The target is a hemerythrin-like domain-containing protein from Pseudomonadota. Its binding site is a mostly helical surface that includes a short loop, and the binder is a helical miniprotein of 71 residues.

Target sequence: MSAETIVWDAARSALGVPEMDVTHREFVTQVAELIASDAAAFPARFSALVEHTRAHFAAEDANMQATHFPARSEHNSEHRRVLEEMGAFQRALQSGRSGLARTYVRDGIPAWFRQHLATMDSALAAHLKKQGAGVD

Starting binder sequence: NNNYRVFFILIELALEDSEGKKYLADLMTRIEENPGAKSYQVELLISGLPDELLAKADEKAAADYARVRAQ

The predicted pose of the binder on its target:
Amino acid sequence: MSAETIVWDAARSALGVPEMDVTHREFVTQVAELIASDAAAFPARFSALVEHTRAHFAAEDANMQATHFPARSEHNSEHRRVLEEMGAFQRALQSGRSGLARTYVRDGIPAWFRQHLATMDSALAAHLKKQGAGVD
Amino acid sequence: NNNYRVFFILIELALEDSEGKKYLADLMTRIEENPGAKSYQVELLISGLPDELLAKADEKAAADYARVRAQ
Repeated sequence: MSAETIVWDAARSALGVPEMDVTHREFVTQVAELIASDAAAFPARFSALVEHTRAHFAAEDANMQATHFPARSEHNSEHRRVLEEMGAFQRALQSGRSGLARTYVRDGIPAWFRQHLATMDSALAAHLKKQGAGVD
Repeated sequence: NNNYRVFFILIELALEDSEGKKYLADLMTRIEENPGAKSYQVELLISGLPDELLAKADEKAAADYARVRAQ
């Protein structure tokens, strides 16, 4: 069977806000590289993904604050939840539970990103465009 | 849906273990008393289930992962 590979299509993920689109493309690249990594590389690359994600969320929060995004609190709550979830799998990985962590990265993260992008990030992107943060 | 494969594996194994079942019952009570905890249920399962159960879940996850090939 020609089963669909669960791979992110960055071209379908563009929101039309250049800073968000660049960072989202970097995230997709790191997730794909993490999925493909061997056992020796996986823990360090998992930690690198966590740090990239933390920085990305902080940059989005700065934009939400500067532009008075009405749903900032809800957006940040979801960001906090994701970082705590990643932390739980990072600790599981430190205990040698790489199977759980690999499954999370292959299945959980892409599903979350797709939904987050389509809902919360789309709302933020629409807000930023109204603020003139890219195109008028 | 539970496309969240880790959640499925954890629940199935916990339901077959007496300590796992006890923790699930405690977690459900906690969610009933504080619905916000539902958003953290995967984290709470990984943090709270017995080590032996997590090891079995990890083995099952690794086996399922090896069976599914990326194209």

On the target, the site combines hydrophobic side chains (Phe89, Leu100), small residues (Ala88, Gly99), acidic groups (Glu84, Glu85, Asp107) and several arginines, including Arg91, Arg97 and Arg106. All structures and binding effects described here are predicted by computation, not measured. Each variant is made from, and compared with, the parent sequence, meaning the best design up to that point.

## Variant 1: position 61

The first change is alanine 61 to glycine, in the binder's fourth helix, where the alanine rests against target Gly99 and Leu100. Predicted affinity is far lower, and no reliable bound structure emerges. Glycine removes the contacting methyl group and makes a helix more flexible, either of which could account for the loss.

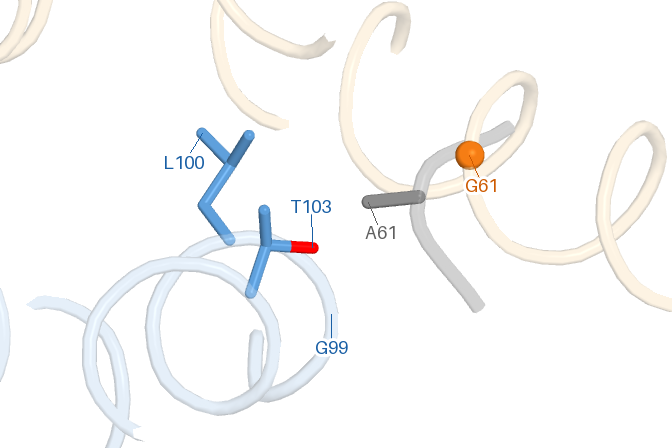
Alanine 61 to glycine, with the old side chain in gray, the new residue in orange, and target Gly99, Leu100 and Thr103 in blue. In every panel, a dashed line is a polar contact in that particular model; only those that persist from model to model count as bonds in the text.

## Variant 2: position 55

Changing alanine 55 to tyrosine enlarges a fourth-helix residue that only grazes target Arg97. This is predicted to be severely damaging. The binder cannot be placed with confidence, perhaps because a bulky ring does not fit beside the arginine.

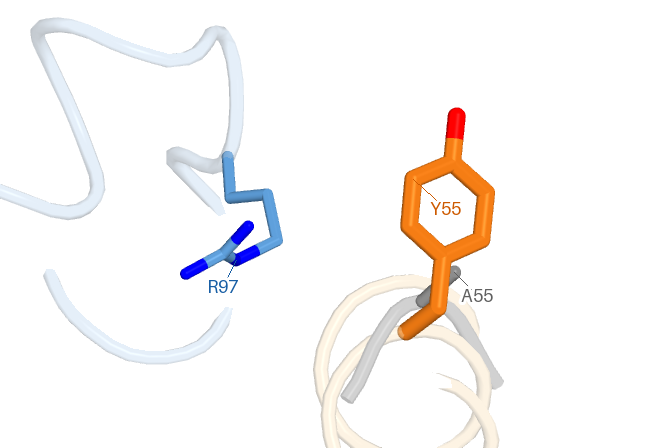
Alanine 55 to tyrosine, beside target Arg97.

## Variant 3: positions 4, 51 and 61

This variant combines tyrosine 4 to aspartate, aspartate 51 to tryptophan and alanine 61 to serine. In the binder, Tyr4 has no lasting target contact, Asp51 forms a salt bridge and a backbone hydrogen bond with target Arg97, and Ala61 meets target Gly99 and Leu100. The predicted effect is strongly negative, leaving the binding mode uncertain. Losing the charge pair is a plausible cause, but the changes cannot be separated.

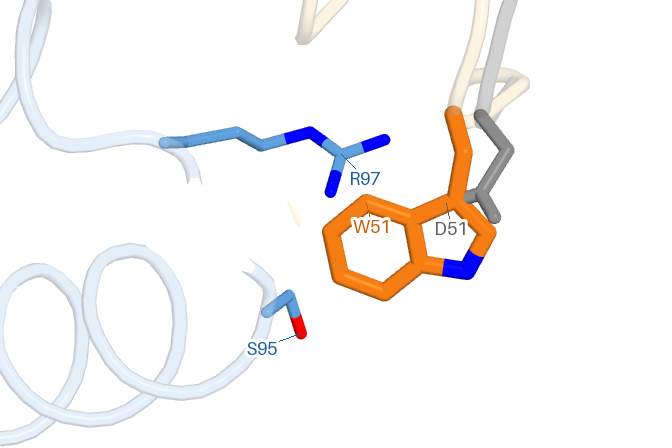
Aspartate 51 to tryptophan, overlaid on the parent's pose near target Ser95 and Arg97.

## Variant 4: position 58

Here the change is aspartate 58 to threonine. This fourth-helix aspartate nestles against target Arg97, Gly99 and Leu100 and hydrogen bonds to the backbone of Ser98, Gly99 and Leu100. Predicted affinity decreases sharply, with no dependable model of the complex. A carboxylate suits the exposed backbone amides at the start of a target helix, and the neutral, branched threonine probably cannot cap them in the same way.

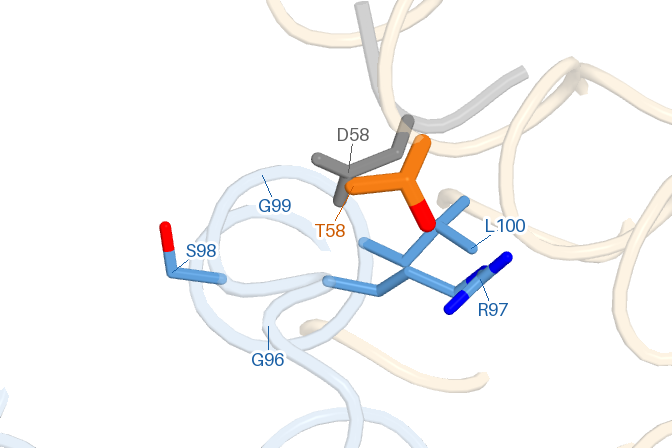
Aspartate 58 to threonine, superimposed on the parent's pose beside target Gly96 through Leu100.

## Variant 5: position 43

In the binder's third helix, glutamate 43 to proline replaces a residue lying against target Ala88. Predicted affinity is lower. The proline touches target Glu85 as well as Ala88, while binder Asp58 loses its hydrogen bond to target Ser98. Proline lacks the amide hydrogen used in helical bonding, so it may distort the helix and shift the binder.

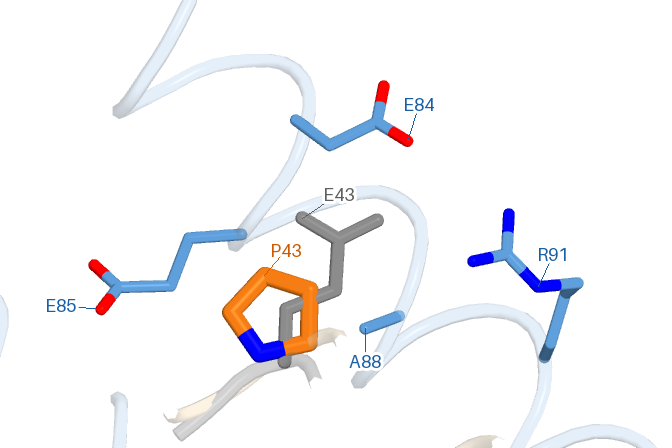
Glutamate 43 to proline, with target Glu84, Glu85, Ala88 and Arg91.

## Variant 6: position 46

One turn along, isoleucine 46 to methionine alters a side chain in contact with target Phe89. The change is predicted to be advantageous. Methionine keeps that contact and also reaches target Ala88, suggesting that a longer, flexible chain follows this nonpolar surface better than a branched one. Met46 enters the parent sequence.

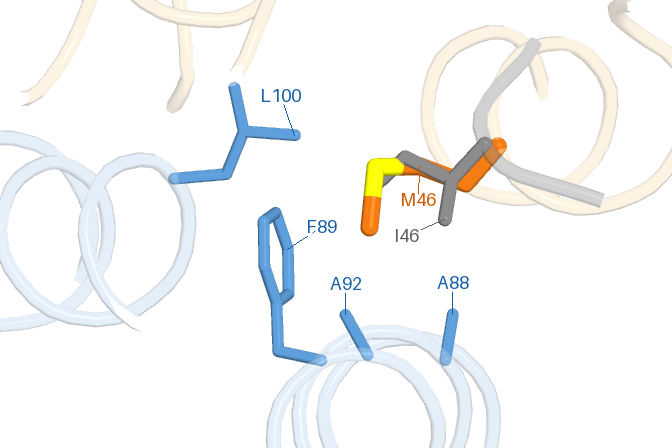
Isoleucine 46 to methionine, among target Ala88, Phe89, Ala92 and Leu100.

## Variant 7: positions 2, 58 and 69

The changes are asparagine 2 to threonine, aspartate 58 to serine and arginine 69 to alanine. The asparagine touches target Ala111 and Trp112, the aspartate bonds to the target backbone at Gly99 and Leu100, and the arginine brushes target Met1 and Arg106. Predicted affinity is much lower, and the binder's placement is unresolved. Given the earlier threonine result, loss of binder Asp58 is the leading suspect, though it is not isolated here.

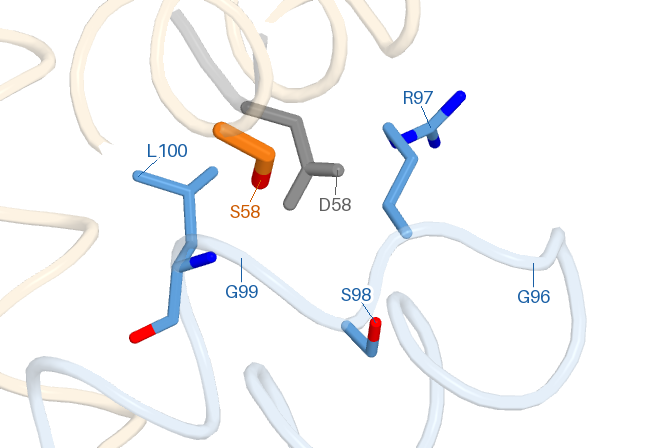
Aspartate 58 to serine, laid over the parent's pose next to target Gly96 through Leu100.

## Variant 8: position 41

Glutamine 41 to alanine shortens a third-helix residue with no consistent partner on the target. Predicted affinity is essentially unchanged. The alanine has no partner either, so this side chain seems to matter little to the interface. The parent sequence keeps its glutamine.

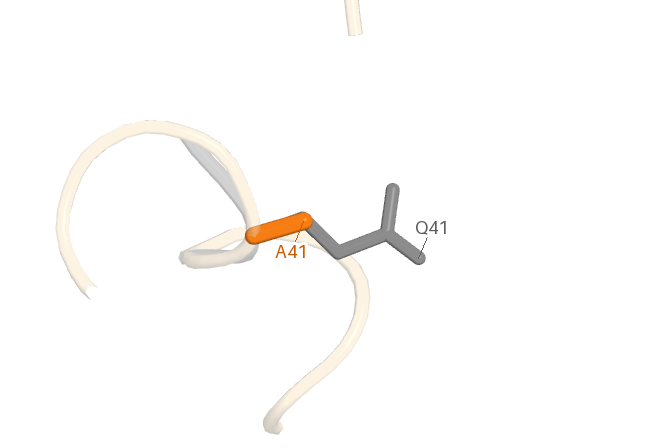
Glutamine 41 to alanine, with no target residue near enough to draw.

## Variant 9: positions 5, 43 and 54

Arginine 5 to lysine comes with glutamate 43 to arginine and leucine 54 to phenylalanine. Binder Arg5 forms a salt bridge with target Asp107, Glu43 touches target Ala88 near Glu84, and Leu54 leans on target Arg97. Together they are predicted to be highly damaging. No trustworthy complex results, so contacts cannot show whether the shorter basic chain, the charge reversal or the larger ring is responsible.

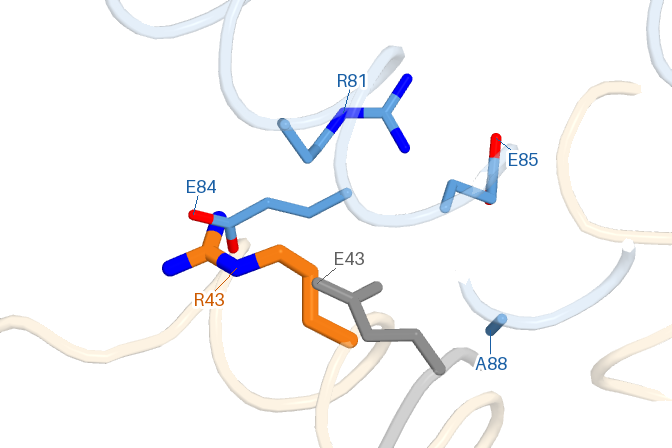
Glutamate 43 to arginine, overlaid on the parent's pose with target Arg81, Glu84, Glu85 and Ala88.

## Variant 10: positions 61 and 65

Alanine 61 to glycine is now paired with tyrosine 65 to phenylalanine. The alanine sits on target Gly99 and Leu100, and the tyrosine lies along target Arg102 and Arg106. Predicted affinity decreases steeply, without a well-defined bound arrangement. The glycine alone has a similar effect in variant 1, so little can be inferred about removing the tyrosine's hydroxyl.

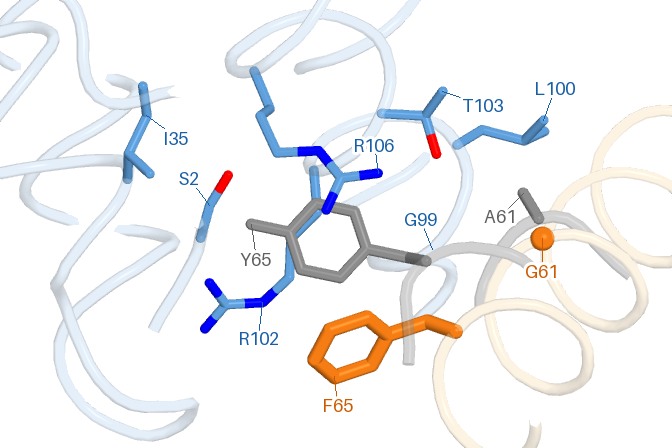
Tyrosine 65 to phenylalanine and alanine 61 to glycine, set on the parent's pose near target Gly99, Leu100, Arg102, Thr103 and Arg106.

## Variant 11: positions 58 and 61

Aspartate 58 to tyrosine and alanine 61 to glutamine both enlarge residues facing target Gly99 and Leu100. The predicted effect is very negative, and the modelled placement is unreliable. The likely problems are loss of the carboxylate's hydrogen bonds and crowding where the two proteins come close.

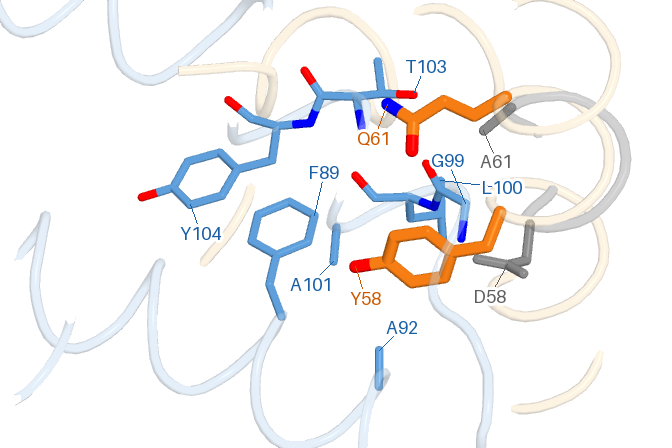
Aspartate 58 to tyrosine and alanine 61 to glutamine, superimposed on the parent's pose near target Phe89, Gly99, Leu100 and Thr103.

## Variant 12: position 40

Tyrosine 40 to glutamate replaces a third-helix ring that rests on target Arg81 and Glu84. The change is predicted to be tolerated, with no clear gain or loss. The glutamate gives up those contacts and sits near the like-charged Glu84, which suggests that this part of the interface contributes little. It is not carried forward.

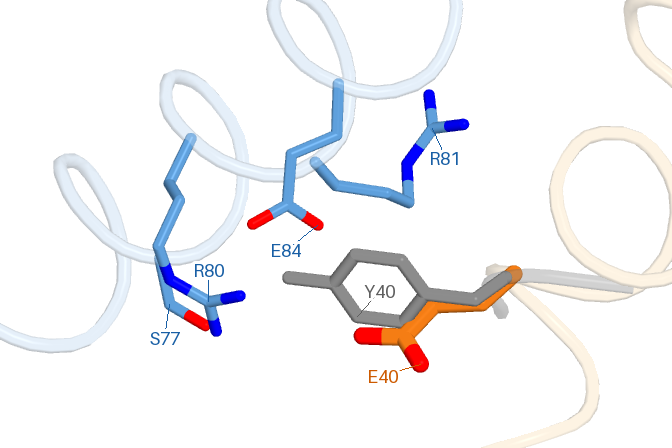
Tyrosine 40 to glutamate, with target Ser77, Arg80, Arg81 and Glu84.

## Variant 13: positions 6 and 62

This variant joins valine 6 to isoleucine with alanine 62 to glycine. The first-helix valine contacts target Phe89, Thr103 and Tyr104, while the alanine just skims target Gly99. Predicted affinity decreases. Both new residues keep the same neighbors, but binder Asp51 loses its salt bridge to target Arg97, and binder Ala61 its contact with Gly99. Extra bulk or a looser fourth helix might have nudged the binder.

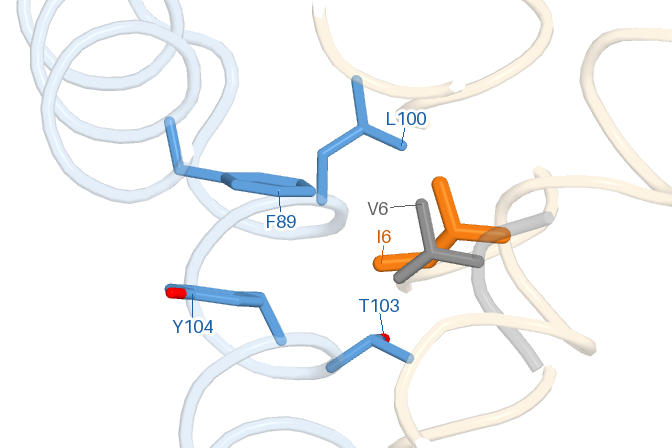
Valine 6 to isoleucine, facing target Phe89, Leu100, Thr103 and Tyr104.

## Variant 14: positions 4 and 68

Tyrosine 4 to serine accompanies valine 68 to aspartate. The tyrosine makes no regular target contact, and the valine, late in the fourth helix, touches target Arg106. Predicted affinity is higher. The aspartate forms a salt bridge with Arg106, while the serine stays out of the interface. The charge pair is the likelier explanation, although neither change is tested alone. Both join the parent sequence.

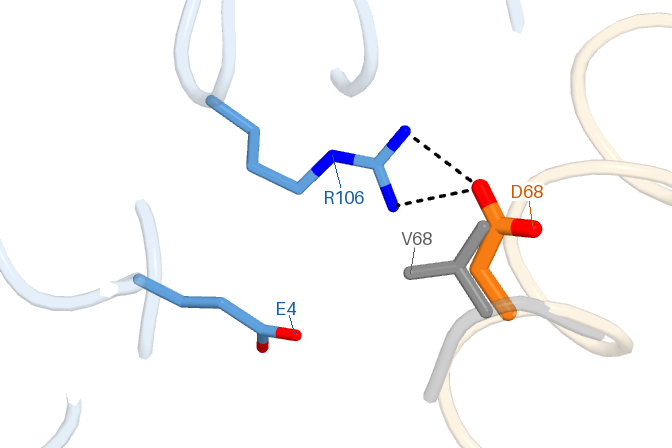
Valine 68 to aspartate, near target Glu4 and Arg106.

## Variant 15: position 65

Tyrosine 65 to tryptophan widens a ring that now lies against target Arg102, Thr103 and Arg106. The predicted effect is negative. Tryptophan still meets the arginines but no longer Thr103, so its shape may suit this surface less well, even though binder Met46 and Ala57 gain contact with target Leu100.

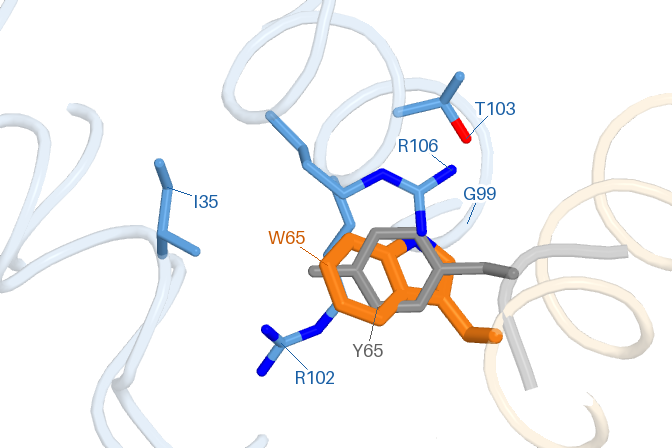
Tyrosine 65 to tryptophan, beside target Arg102, Thr103 and Arg106.

## Variant 16: positions 46 and 58

The changes are methionine 46 to phenylalanine and aspartate 58 to valine. The methionine covers target Ala88 and Phe89, and the aspartate bonds to the target backbone from Ser98 to Leu100. Predicted affinity is far lower, with no convincing bound structure. Valine's side chain cannot accept hydrogen bonds, which probably matters, but the phenylalanine may contribute too.

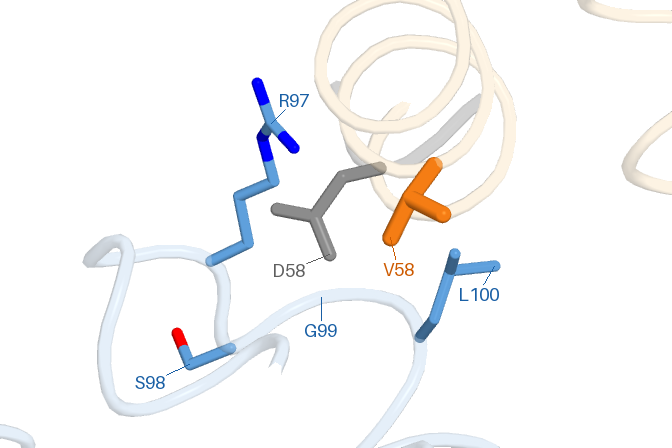
Aspartate 58 to valine, laid over the parent's pose beside target Arg97 through Leu100.

## Variant 17: positions 43, 47 and 55

This variant combines glutamate 43 to threonine, serine 47 to glutamate and alanine 55 to aspartate. In the binder, Glu43 contacts target Ala88, Ser47 has no stable partner, and Ala55 only just reaches target Arg97. Predicted affinity increases.

Binder Glu47 now touches target Ala88 and forms a salt bridge with Arg91, Asp55 forms one with target Arg97, and Thr43 makes only light contact. Binder Met46 also trades target Ala88 for Leu100. Pairing acids with arginines plausibly explains the gain, though no single change can be credited. All three pass into the parent sequence.

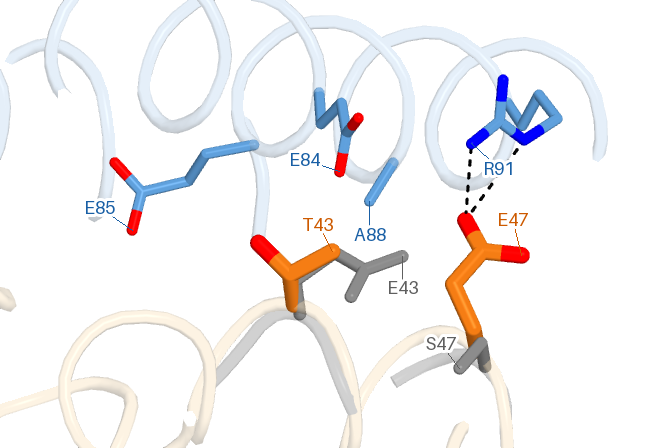
Glutamate 43 to threonine and serine 47 to glutamate, with target Glu84, Glu85, Ala88 and Arg91.

## Variant 18: positions 42, 46 and 65

Valine 42 to isoleucine comes with methionine 46 to phenylalanine and tyrosine 65 to phenylalanine. On the target, the valine touches Phe89, the methionine Phe89 and Leu100, and the tyrosine Arg102, Thr103 and Arg106. The combination is predicted to be damaging. Binder Phe46 adds target Ala88, but binder Glu47 loses both Ala88 and its bridge to Arg91, and binder Phe65 misses Thr103. The rigid ring at 46 may displace the neighboring glutamate, though the other changes could share the blame.

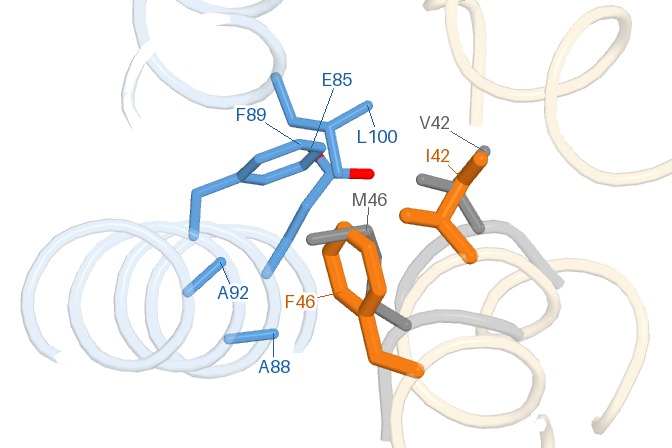
Methionine 46 to phenylalanine and valine 42 to isoleucine, near target Ala88, Phe89 and Leu100.

## Variant 19: positions 1, 46 and 54

Here the changes are asparagine 1 to glutamate, methionine 46 to phenylalanine and leucine 54 to valine. The asparagine has no persistent target contact, the methionine meets target Phe89 and Leu100, and the leucine adjoins target Arg97. Predicted affinity decreases greatly. Yet the phenylalanine adds target Ala88 and Ala92, the valine keeps Arg97, and the glutamate remains unengaged. Although binder Tyr65 loses target Thr103, the contacts do not explain so large a drop.

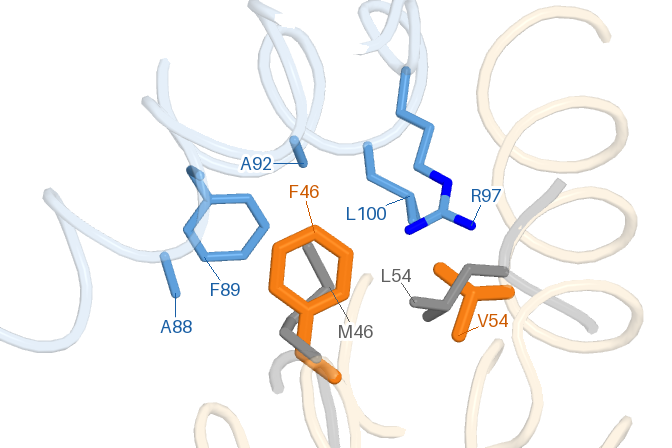
Methionine 46 to phenylalanine and leucine 54 to valine, with target Ala88, Phe89, Ala92, Arg97 and Leu100.

## The resulting design

The best design overall is variant 17, whose predicted affinity is far higher than that of the starting binder. It carries Ser4, Thr43, Met46, Glu47, Asp55 and Asp68.

Final binder sequence: NNNSRVFFILIELALEDSEGKKYLADLMTRIEENPGAKSYQVTLLMEGLPDELLDKADEKAAADYARDRAQ

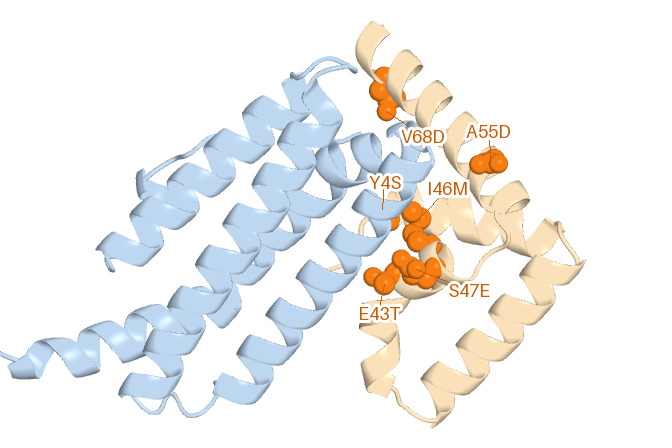
The whole final complex, with the target in pale blue, the binder in pale orange, and side chains that differ from the start as orange spheres.

The predictions favor a binder whose fourth helix sits close against target Arg97 through Leu100, with aspartate at 58 to bond to the backbone and alanine at 61 to fit against Gly99 and Leu100. Every variant that replaces either has much lower predicted affinity. Nearby, binder Val6, Val42 and Met46 cover target Phe89, with flexible methionine preferred to isoleucine at 46, and binder Tyr65 spans target Arg102, Thr103 and Arg106.

Around this center, the predictions favor acidic side chains facing the target's arginines: binder Glu47 for Arg91, Asp51 and Asp55 for Arg97, and Asp68 for Arg106. That evidence comes from combined changes, so the pattern is better supported than any single pair. Binder positions 40 and 41 appear more forgiving.

The predictions argue against glycine at 61 and proline at 43, both poor helix formers, and against tyrosine at 55 and tryptophan at 65. Phenylalanine at 46, tried only alongside other changes, always accompanies lower predicted affinity. On this target, modelled binding gains more from close fit and complementary charge than from added aromatic bulk.